# Swaps in an antibody against an Arcticibacter protein

The target is the dinitrogenase iron-molybdenum cofactor biosynthesis domain-containing protein from Arcticibacter.

Target sequence: MIIGIAIQENVLYSRIHRQFGRCPWFAIYDSSSDELTYVKNAEQDSVKDAGLNVASMLIAEGVTKVVAGRFGILTADYLREQRVQMIIPLKDEMTLEGLLENINPARVSKQKL

Starting antibody Fv, numbered sequentially along each chain: VH: QVQLVQSGAEVKKPGSSVKVSCKASGGTLRRSTISWVRQAPGQGLEWMGWIDLSNGETNYAQKFQGRVIITADESSNTAYMELNSLKSEDTAVYYCAKALGKEIIAGKVYILPWFRIWGQGTMVTVSS VL: DIVLTQTPLSLPVSLGDQASISCRSSQSLLGSDGNNYLHWYLQKPGQSPKLLIYKASNRFSGVPDRFSGSGSGTDFTLKISRVEAEDLGVYFCSQDSEYSRPTFGAGTKLELK

The predicted pose of the binder on its target:
Amino acid sequence: MIIGIAIQENVLYSRIHRQFGRCPWFAIYDSSSDELTYVKNAEQDSVKDAGLNVASMLIAEGVTKVVAGRFGILTADYLREQRVQMIIPLKDEMTLEGLLENINPARVSKQKL
Amino acid sequence: QVQLVQSGAEVKKPGSSVKVSCKASGGTLRRSTISWVRQAPGQGLEWMGWIDLSNGETNYAQKFQGRVIITADESSNTAYMELNSLKSEDTAVYYCAKALGKEIIAGKVYILPWFRIWGQGTMVTVSS
Amino acid sequence: DIVLTQTPLSLPVSLGDQASISCRSSQSLLGSDGNNYLHWYLQKPGQSPKLLIYKASNRFSGVPDRFSGSGSGTDFTLKISRVEAEDLGVYFCSQDSEYSRPTFGAGTKLELK
Repeated sequence: MIIGIAIQENVLYSRIHRQFGRCPWFAIYDSSSDELTYVKNAEQDSVKDAGLNVASMLIAEGVTKVVAGRFGILTADYLREQRVQMIIPLKDEMTLEGLLENINPARVSKQKL
Repeated sequence: QVQLVQSGAEVKKPGSSVKVSCKASGGTLRRSTISWVRQAPGQGLEWMGWIDLSNGETNYAQKFQGRVIITADESSNTAYMELNSLKSEDTAVYYCAKALGKEIIAGKVYILPWFRIWGQGTMVTVSS
Repeated sequence: DIVLTQTPLSLPVSLGDQASISCRSSQSLLGSDGNNYLHWYLQKPGQSPKLLIYKASNRFSGVPDRFSGSGSGTDFTLKISRVEAEDLGVYFCSQDSEYSRPTFGAGTKLELK
């Protein structure tokens, strides 16, 4: 499963960003490999179609689920048409690390120093 | 949870080659970056190179250029490091390690060798 | 390639002490994204290294909050507020800046007096 996550910063403690198309960064997480990729959002300041362009980019990366605080109507229609699940976190303070731990409970480190 | 399991210890003669395997379990190596790092007895860590399984690209430390070959077989979920023309100073523990991830900025890819997951290590002893 | 110089090479402590380890880089590790690409590892005897701090100041998942990293550019510090027995071992800094292939510091051995 590959999931695209709108985030504020390119670190694990980042908050999930409220706006899908206007976030500074995306995290692309592949749960099968536990691989995490940070992508700087080239569309953050686009005049129009930011959400659609981002959705298209994420779909090209194999993303089947996306996480953000909200999605624009046209973007949501496009994502639904492409069969990409939209997920809105229940908690405003959700972090990238917390979300990844929910997706893959084995990430909760049993590692002690 | 992804774990990296390496092949067993080896004893080699000078001038020969060694090929160490690094198999992932509990997940796939798909889209992963795998680095090889060695540590001579009582010494520090020395990065040897990496392979990016997303595109097959490799990058080698200058010290090992021409002697090291890093490969991967995604179908067997295994990465390999081959070191040729062995010398006694190549006696070390060899680790494979999975990077935390990548960063993409303006179309450029930066591989982040934040070695979150390490193999158990493979002792290679080179002696006459 | 970038040289990382750690000081001290040996740091004798009593349990409960504060410990401070320095890593100095031959070139700036500040990336174009504003992050410092310096990381800290702990290696206990007979074990593989474990990631503690990434991008100078971010604790990795499961790392106790008694560990903190700071610094920018060429000068970096790892601090342990209260040393515990499980913290003993060799600490390495590493870099993966865009200007160099990855390199490691020589290590700092944290040991009991």

All structures and binding effects here are computed predictions, not measurements.

## Step 1: heavy-chain I105L

After heavy-chain I105L, how well does this binder bind?

Probably less well than before. Heavy-chain I105, in CDR-H3, rests against W25 on a strand of the target. Leucine is just as large and greasy, but it branches one carbon farther from the backbone. The variant has no reliable placement on the target, so its contacts are unknown. Isoleucine's shape may fit the tryptophan better, or help keep the loop extended. The starting design remains the running best.

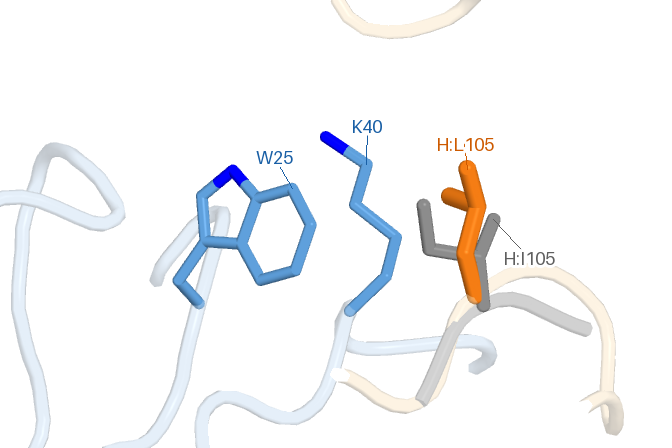
Heavy-chain I105L near target W25 and K40, with the old side chain in gray, the new one in orange and target residues in blue. Here and below, any dashes link polar atoms that lie close in one sampled model; a bond that most other predictions lack is treated as absent in the text.

## Step 2: heavy-chain I104D

How does the heavy-chain I104D variant stack up against the running best on binding?

It is predicted to fall far behind. Heavy-chain I104 lies against target T37 and V39, while its backbone hydrogen-bonds to target Y38 and K40, much as neighboring strands pair in a sheet. How the aspartate variant would sit is uncertain. Aspartate is a poor strand former, and it would put a negative charge beside the nonpolar V39 and near the target's acidic E61. Either could account for the loss, and the swap is dropped.

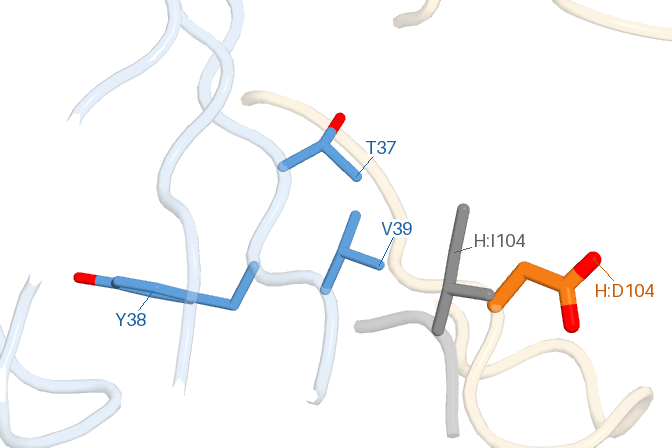
Heavy-chain I104D, laid onto the earlier design's pose, with target T37, Y38 and V39.

## Step 3: heavy-chain G101A and R116K

Do heavy-chain G101A and R116K together weaken binding?

Yes, they are predicted to. Both sit in CDR-H3. Heavy-chain G101 only grazes target E35 and L36, while heavy-chain R116 forms a salt bridge with target D34, despite lying close to the target's positive R107.

No dependable structure emerges for the variant. Alanine restricts a backbone that glycine leaves free, and lysine keeps arginine's charge but offers fewer ways to hydrogen-bond. Either might be responsible, and neither is kept.

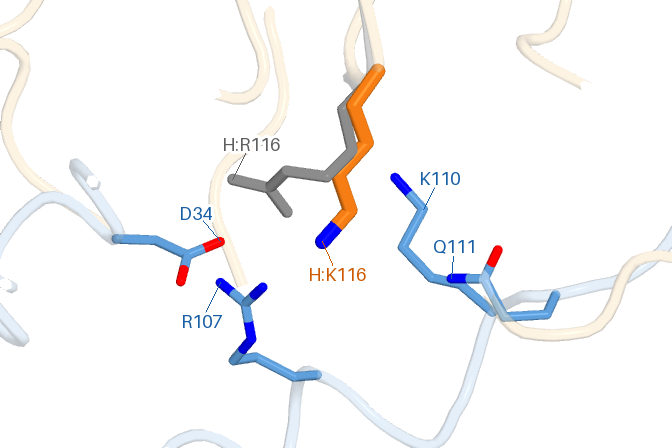
Heavy-chain R116K with target D34, R107, K110 and Q111.

## Step 4: heavy-chain S32L

With heavy-chain S32L in place, how well does this binder bind?

Probably less well than the running best. This CDR-H1 serine makes only glancing contact with target S33 and E35. The leucine variant cannot be positioned with confidence, but a bulky, nonpolar side chain plausibly crowds this polar patch. The serine stays.

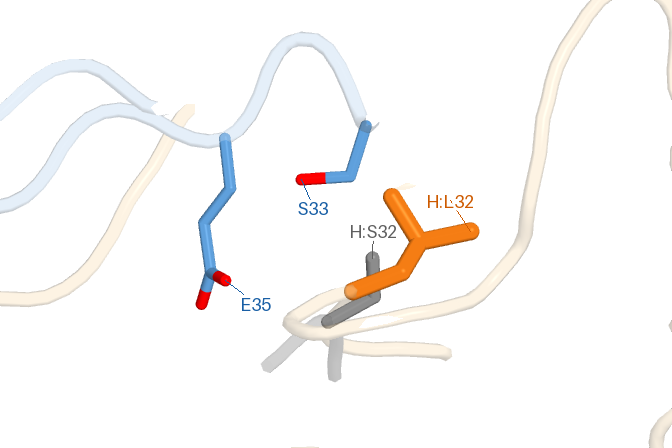
Heavy-chain S32L with target S33 and E35.

## Step 5: light-chain Y99D

Where does the light-chain Y99D variant stand against the running best on binding?

Ahead of it, according to the prediction. The swap trades a large aromatic ring in CDR-L3 for a short acidic side chain. Neither makes lasting contact with the target, so the contacts do not explain the gain, although an indirect effect on the neighboring loops is possible. Light-chain Y99D is carried forward in the new running best.

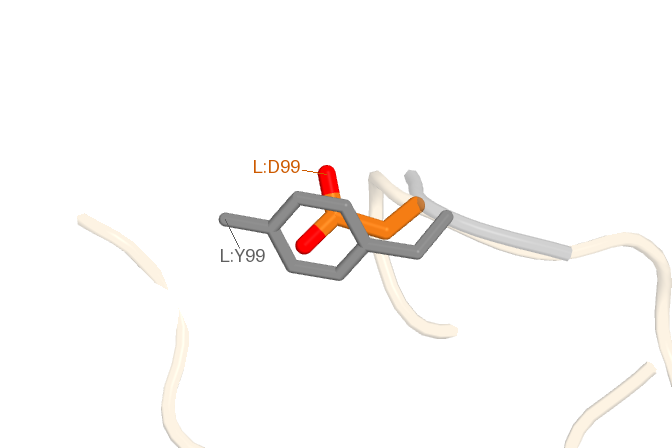
Light-chain Y99D, with no target residue close enough to be drawn.

## Step 6: heavy-chain I104R

Does heavy-chain I104R weaken binding?

No, predicted binding looks about the same. Arginine preserves the backbone hydrogen bonds to target Y38 and K40, and its long stem still leans on target V39. Its charged tip adds a salt bridge to E61, on a target helix.

In exchange, the packing on target T37 disappears, as does that of heavy-chain T28 on target S32. The gains and losses may simply cancel. The running best keeps its isoleucine.

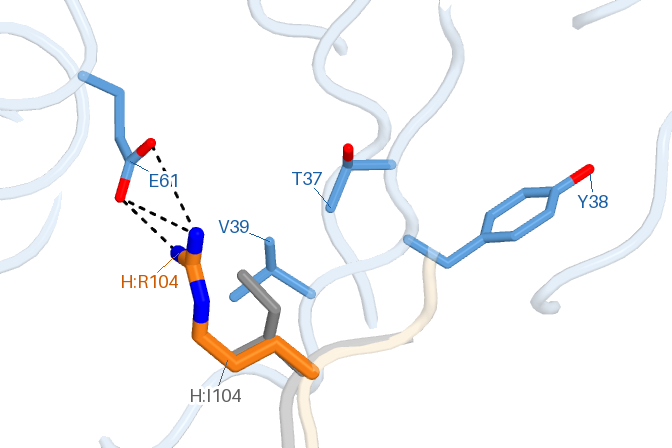
Heavy-chain I104R with target T37, Y38, V39 and E61.

## Step 7: heavy-chain K98L

After heavy-chain K98L, how well does this binder bind?

Probably less well than before. From the base of CDR-H3, heavy-chain K98 forms a salt bridge with target E35 and donates hydrogen bonds to the backbone of target S33 and D34. The variant's binding arrangement is unresolved, but leucine's side chain can supply none of these bonds. This acidic stretch appears to need a positive, hydrogen-bonding partner, and the lysine is retained.

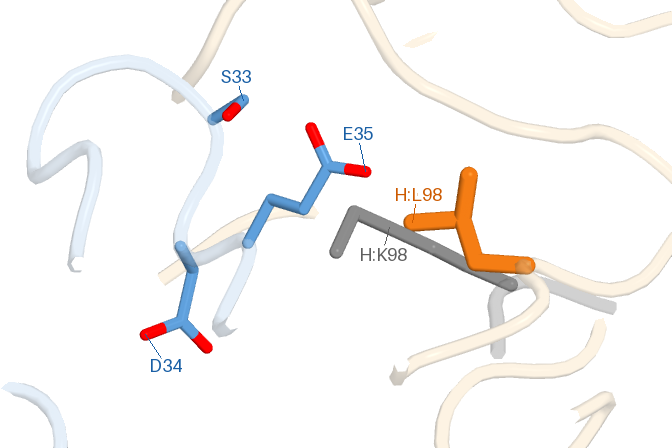
Heavy-chain K98L with target S33, D34 and E35.

## Step 8: light-chain S61A

How does the light-chain S61A variant compare with the running best on binding?

The two are predicted to be roughly level. Light-chain S61, in CDR-L2, hydrogen-bonds to target E97 in the starting design, but in the running best it merely brushes target E97 and E101. Alanine still brushes E97.

Elsewhere, heavy-chain L112 settles against target Y38 and light-chain L52 against target L113, with no net benefit. The serine's hydroxyl seems dispensable, but the swap is not carried forward.

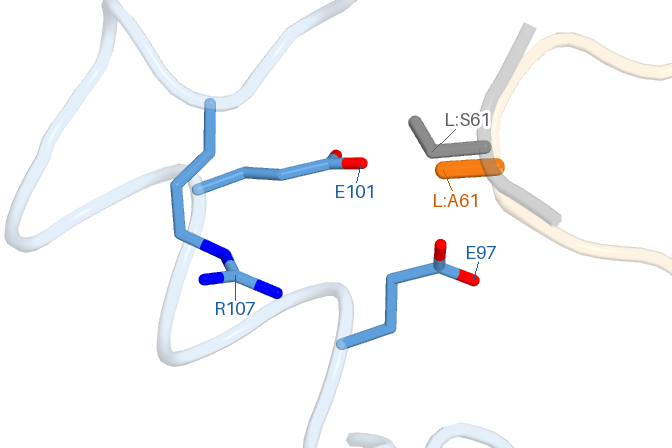
Light-chain S61A with target E97, E101 and R107.

## Step 9: light-chain Y54D and S61D

Do light-chain Y54D and S61D together weaken binding?

Yes, the predicted loss is large. Light-chain Y54, a framework residue just before CDR-L2, hydrogen-bonds to the backbone of target L12. Aspartate is much shorter and lacks the hydroxyl donor. At light-chain position 61, the second aspartate would bring a negative charge toward target E97 and E101.

A lost hydrogen bond and charge repulsion are both reasonable explanations, but the variant has no trustworthy pose and neither swap is tested alone. Both are discarded.

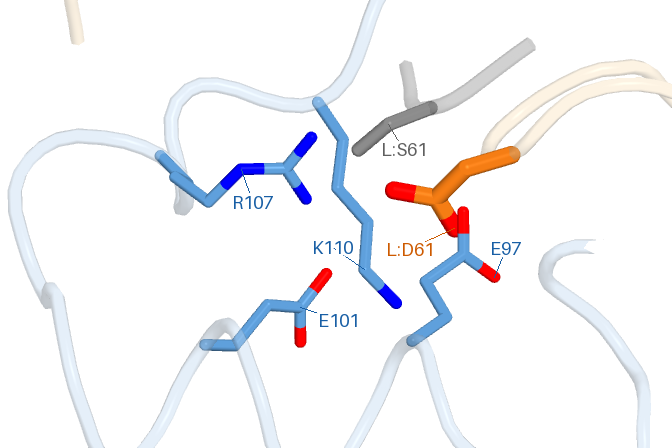
Light-chain S61D with target E97, E101, R107 and K110.

## Step 10: heavy-chain G101L and light-chain K55R

After heavy-chain G101L and light-chain K55R, how well does this binder bind?

Probably far less well than before. Heavy-chain G101 lies lightly against target E35 and L36, and light-chain K55, in CDR-L2, hydrogen-bonds to the backbone of target N10. The modelling leaves it unclear where the variant would dock.

Leucine may be too bulky so near the target strand, which would fit the setback in step 3. However, that glycine has a partner swap both times, and here arginine's broader tip could also upset the bond to N10. The running best is unchanged.

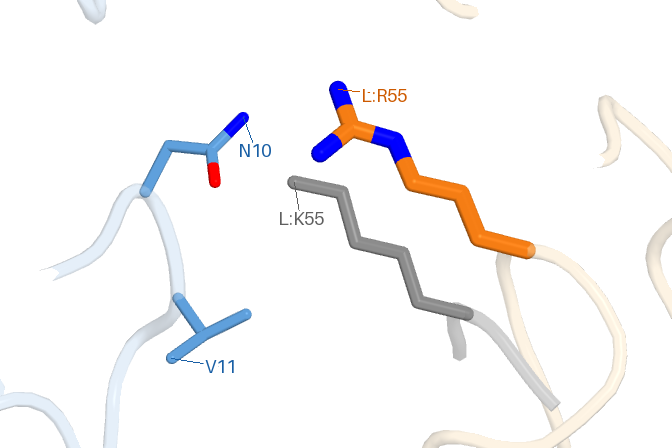
Light-chain K55R with target N10 and V11.

## Step 11: heavy-chain R30L and S32R

How does the variant with heavy-chain R30L and S32R stack up against the running best on binding?

Far behind it, in the prediction. Heavy-chain R30, in CDR-H1, forms a salt bridge with target D30 and hydrogen-bonds to target S32 and S33. Leucine gives up both the charge and the side-chain donors.

An arginine at heavy-chain position 32, where serine scarcely meets target S33 and E35, keeps a positive charge in the loop but evidently cannot rescue the pair. It may itself be too large, as suspected for leucine there. With no convincing structure and two changes at once, the blame cannot be divided. Neither swap is kept.

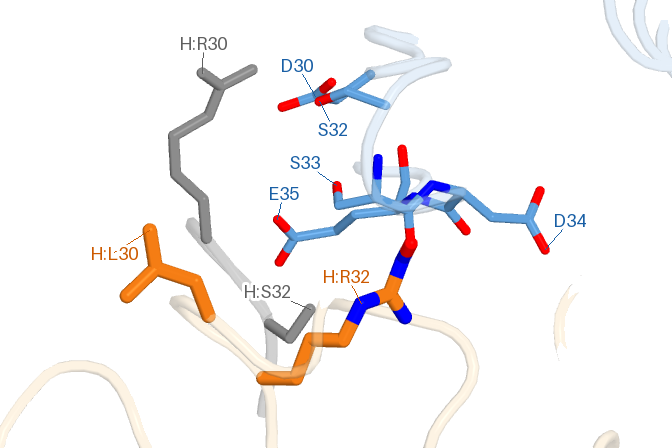
Heavy-chain S32R and R30L with target D30, S32, S33, D34 and E35.

## Step 12: heavy-chain I104V

Does heavy-chain I104V weaken binding?

No, binding looks unaffected in the prediction. Valine, one carbon smaller than isoleucine, loses the packing on target T37 but keeps target V39 and the backbone bonds to target Y38 and K40.

Isoleucine, arginine and valine all share those remaining contacts and fare alike. This suggests that strand pairing and some nonpolar cover for V39 matter more than touching T37, and that aspartate supports them poorly. The running best stays as it is.

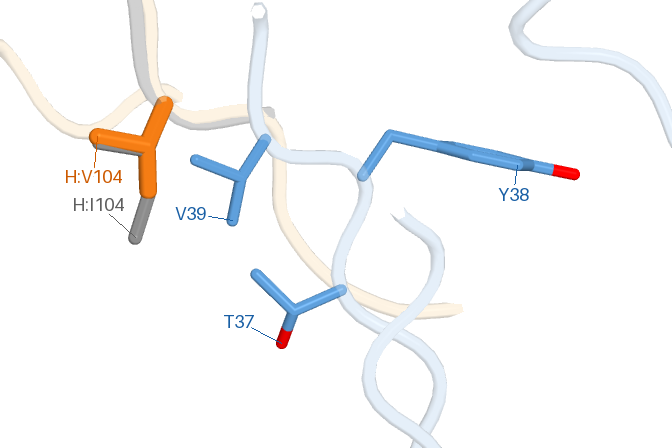
Heavy-chain I104V with target T37, Y38 and V39.

## Step 13: heavy-chain I117L

With heavy-chain I117L, how well does this binder bind?

Probably about as well as before. Heavy-chain I117, at the end of CDR-H3, just skims target D34, and leucine makes no persistent contact. The same exchange is costly at heavy-chain position 105, but here there seems to be little fit to disturb. The swap is not adopted.

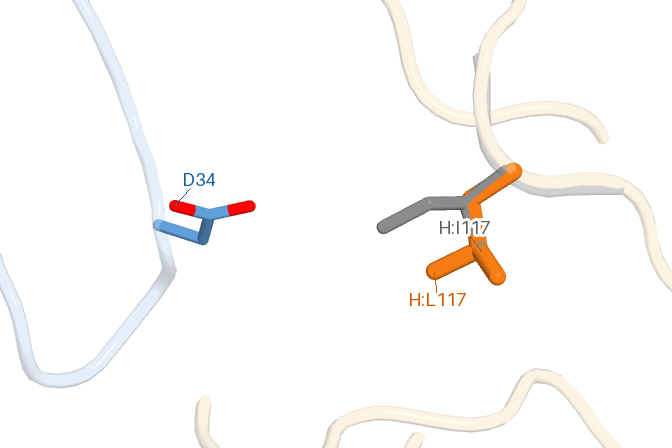
Heavy-chain I117L with target D34.

## Step 14: light-chain P102L

How does the light-chain P102L variant stack up against the running best on binding?

It is predicted to come out ahead. Neither proline nor leucine at this CDR-L3 position holds a contact with the target. Elsewhere, heavy-chain L112 comes to rest on target Y38, and light-chain N35 loses its hydrogen bond to target N10.

Removing proline's rigid ring may let the loops settle differently. Still, the same L112 contact appears in step 8 without a gain, so the contacts offer no clear explanation. Light-chain P102L joins Y99D in the running best.

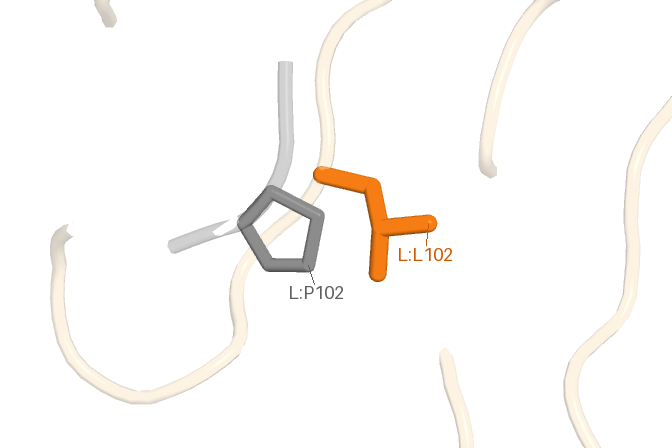
Light-chain P102L, with no target residue near enough to be drawn.

## Step 15: heavy-chain L100F and I104R

Do heavy-chain L100F and I104R together weaken binding?

No, they are predicted to strengthen it greatly. Heavy-chain L100, in CDR-H3, meets the target through a backbone hydrogen bond to L36. Phenylalanine instead packs against target L12, L36 and Y38, a hydrophobic patch well suited to a broad aromatic ring.

Heavy-chain R104 again keeps the backbone pairing and the contact with target V39, while trading target T37 for a salt bridge to E61. Heavy-chain T28 loses its packing on target S32 and S33.

Because I104R alone makes little difference in step 6, the phenylalanine is the likelier source of the gain. It is never tested alone, though, and the light chain has changed since then, so the swaps may work together. Both are kept.

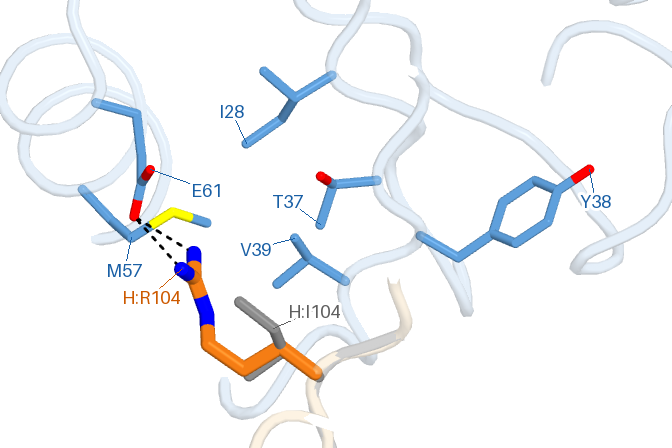
Heavy-chain I104R with target I28, T37, Y38, V39, M57 and E61.

## The design with all retained swaps

The best design overall carries heavy-chain L100F and I104R with light-chain Y99D and P102L. It is predicted to bind far better than the starting design, and its interface is modelled with confidence.

Final sequence: VH: QVQLVQSGAEVKKPGSSVKVSCKASGGTLRRSTISWVRQAPGQGLEWMGWIDLSNGETNYAQKFQGRVIITADESSNTAYMELNSLKSEDTAVYYCAKAFGKERIAGKVYILPWFRIWGQGTMVTVSS VL: DIVLTQTPLSLPVSLGDQASISCRSSQSLLGSDGNNYLHWYLQKPGQSPKLLIYKASNRFSGVPDRFSGSGSGTDFTLKISRVEAEDLGVYFCSQDSEDSRLTFGAGTKLELK

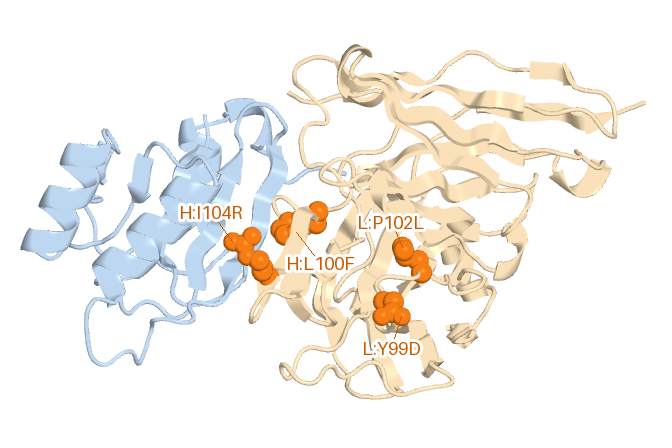
The whole final complex, with the target in pale blue, the binder in pale orange and side chains that differ from the start as orange spheres.

## What does this target want from a binder?

The predictions favor a CDR-H3 that pairs with the target strand from L36 to K40 through the backbone of heavy-chain positions 102 and 104. Position 104 accepts isoleucine, valine or arginine, each covering target V39. The best combination has arginine there, reaching target E61, and phenylalanine at heavy-chain 100, covering target L12, L36 and Y38. Against target W25, isoleucine is preferred to leucine at heavy-chain 105.

The target's acidic D30, D34 and E35 are met by positive side chains at heavy-chain R30, R116 and K98, respectively. The case for keeping K98 is clearest, since the other two are changed only in pairs. On the light chain, the K55 bond to target N10 and the Y54 bond to target L12 look worth preserving, also on the evidence of paired swaps. Light-chain D99 and L102 are favored without steady target contact.

The predictions argue against aspartate at heavy-chain 104, leucine at heavy-chain 98 and bulk at heavy-chain 32. More tentatively, they discourage enlarging heavy-chain G101 or placing a negative charge near target E97 and E101.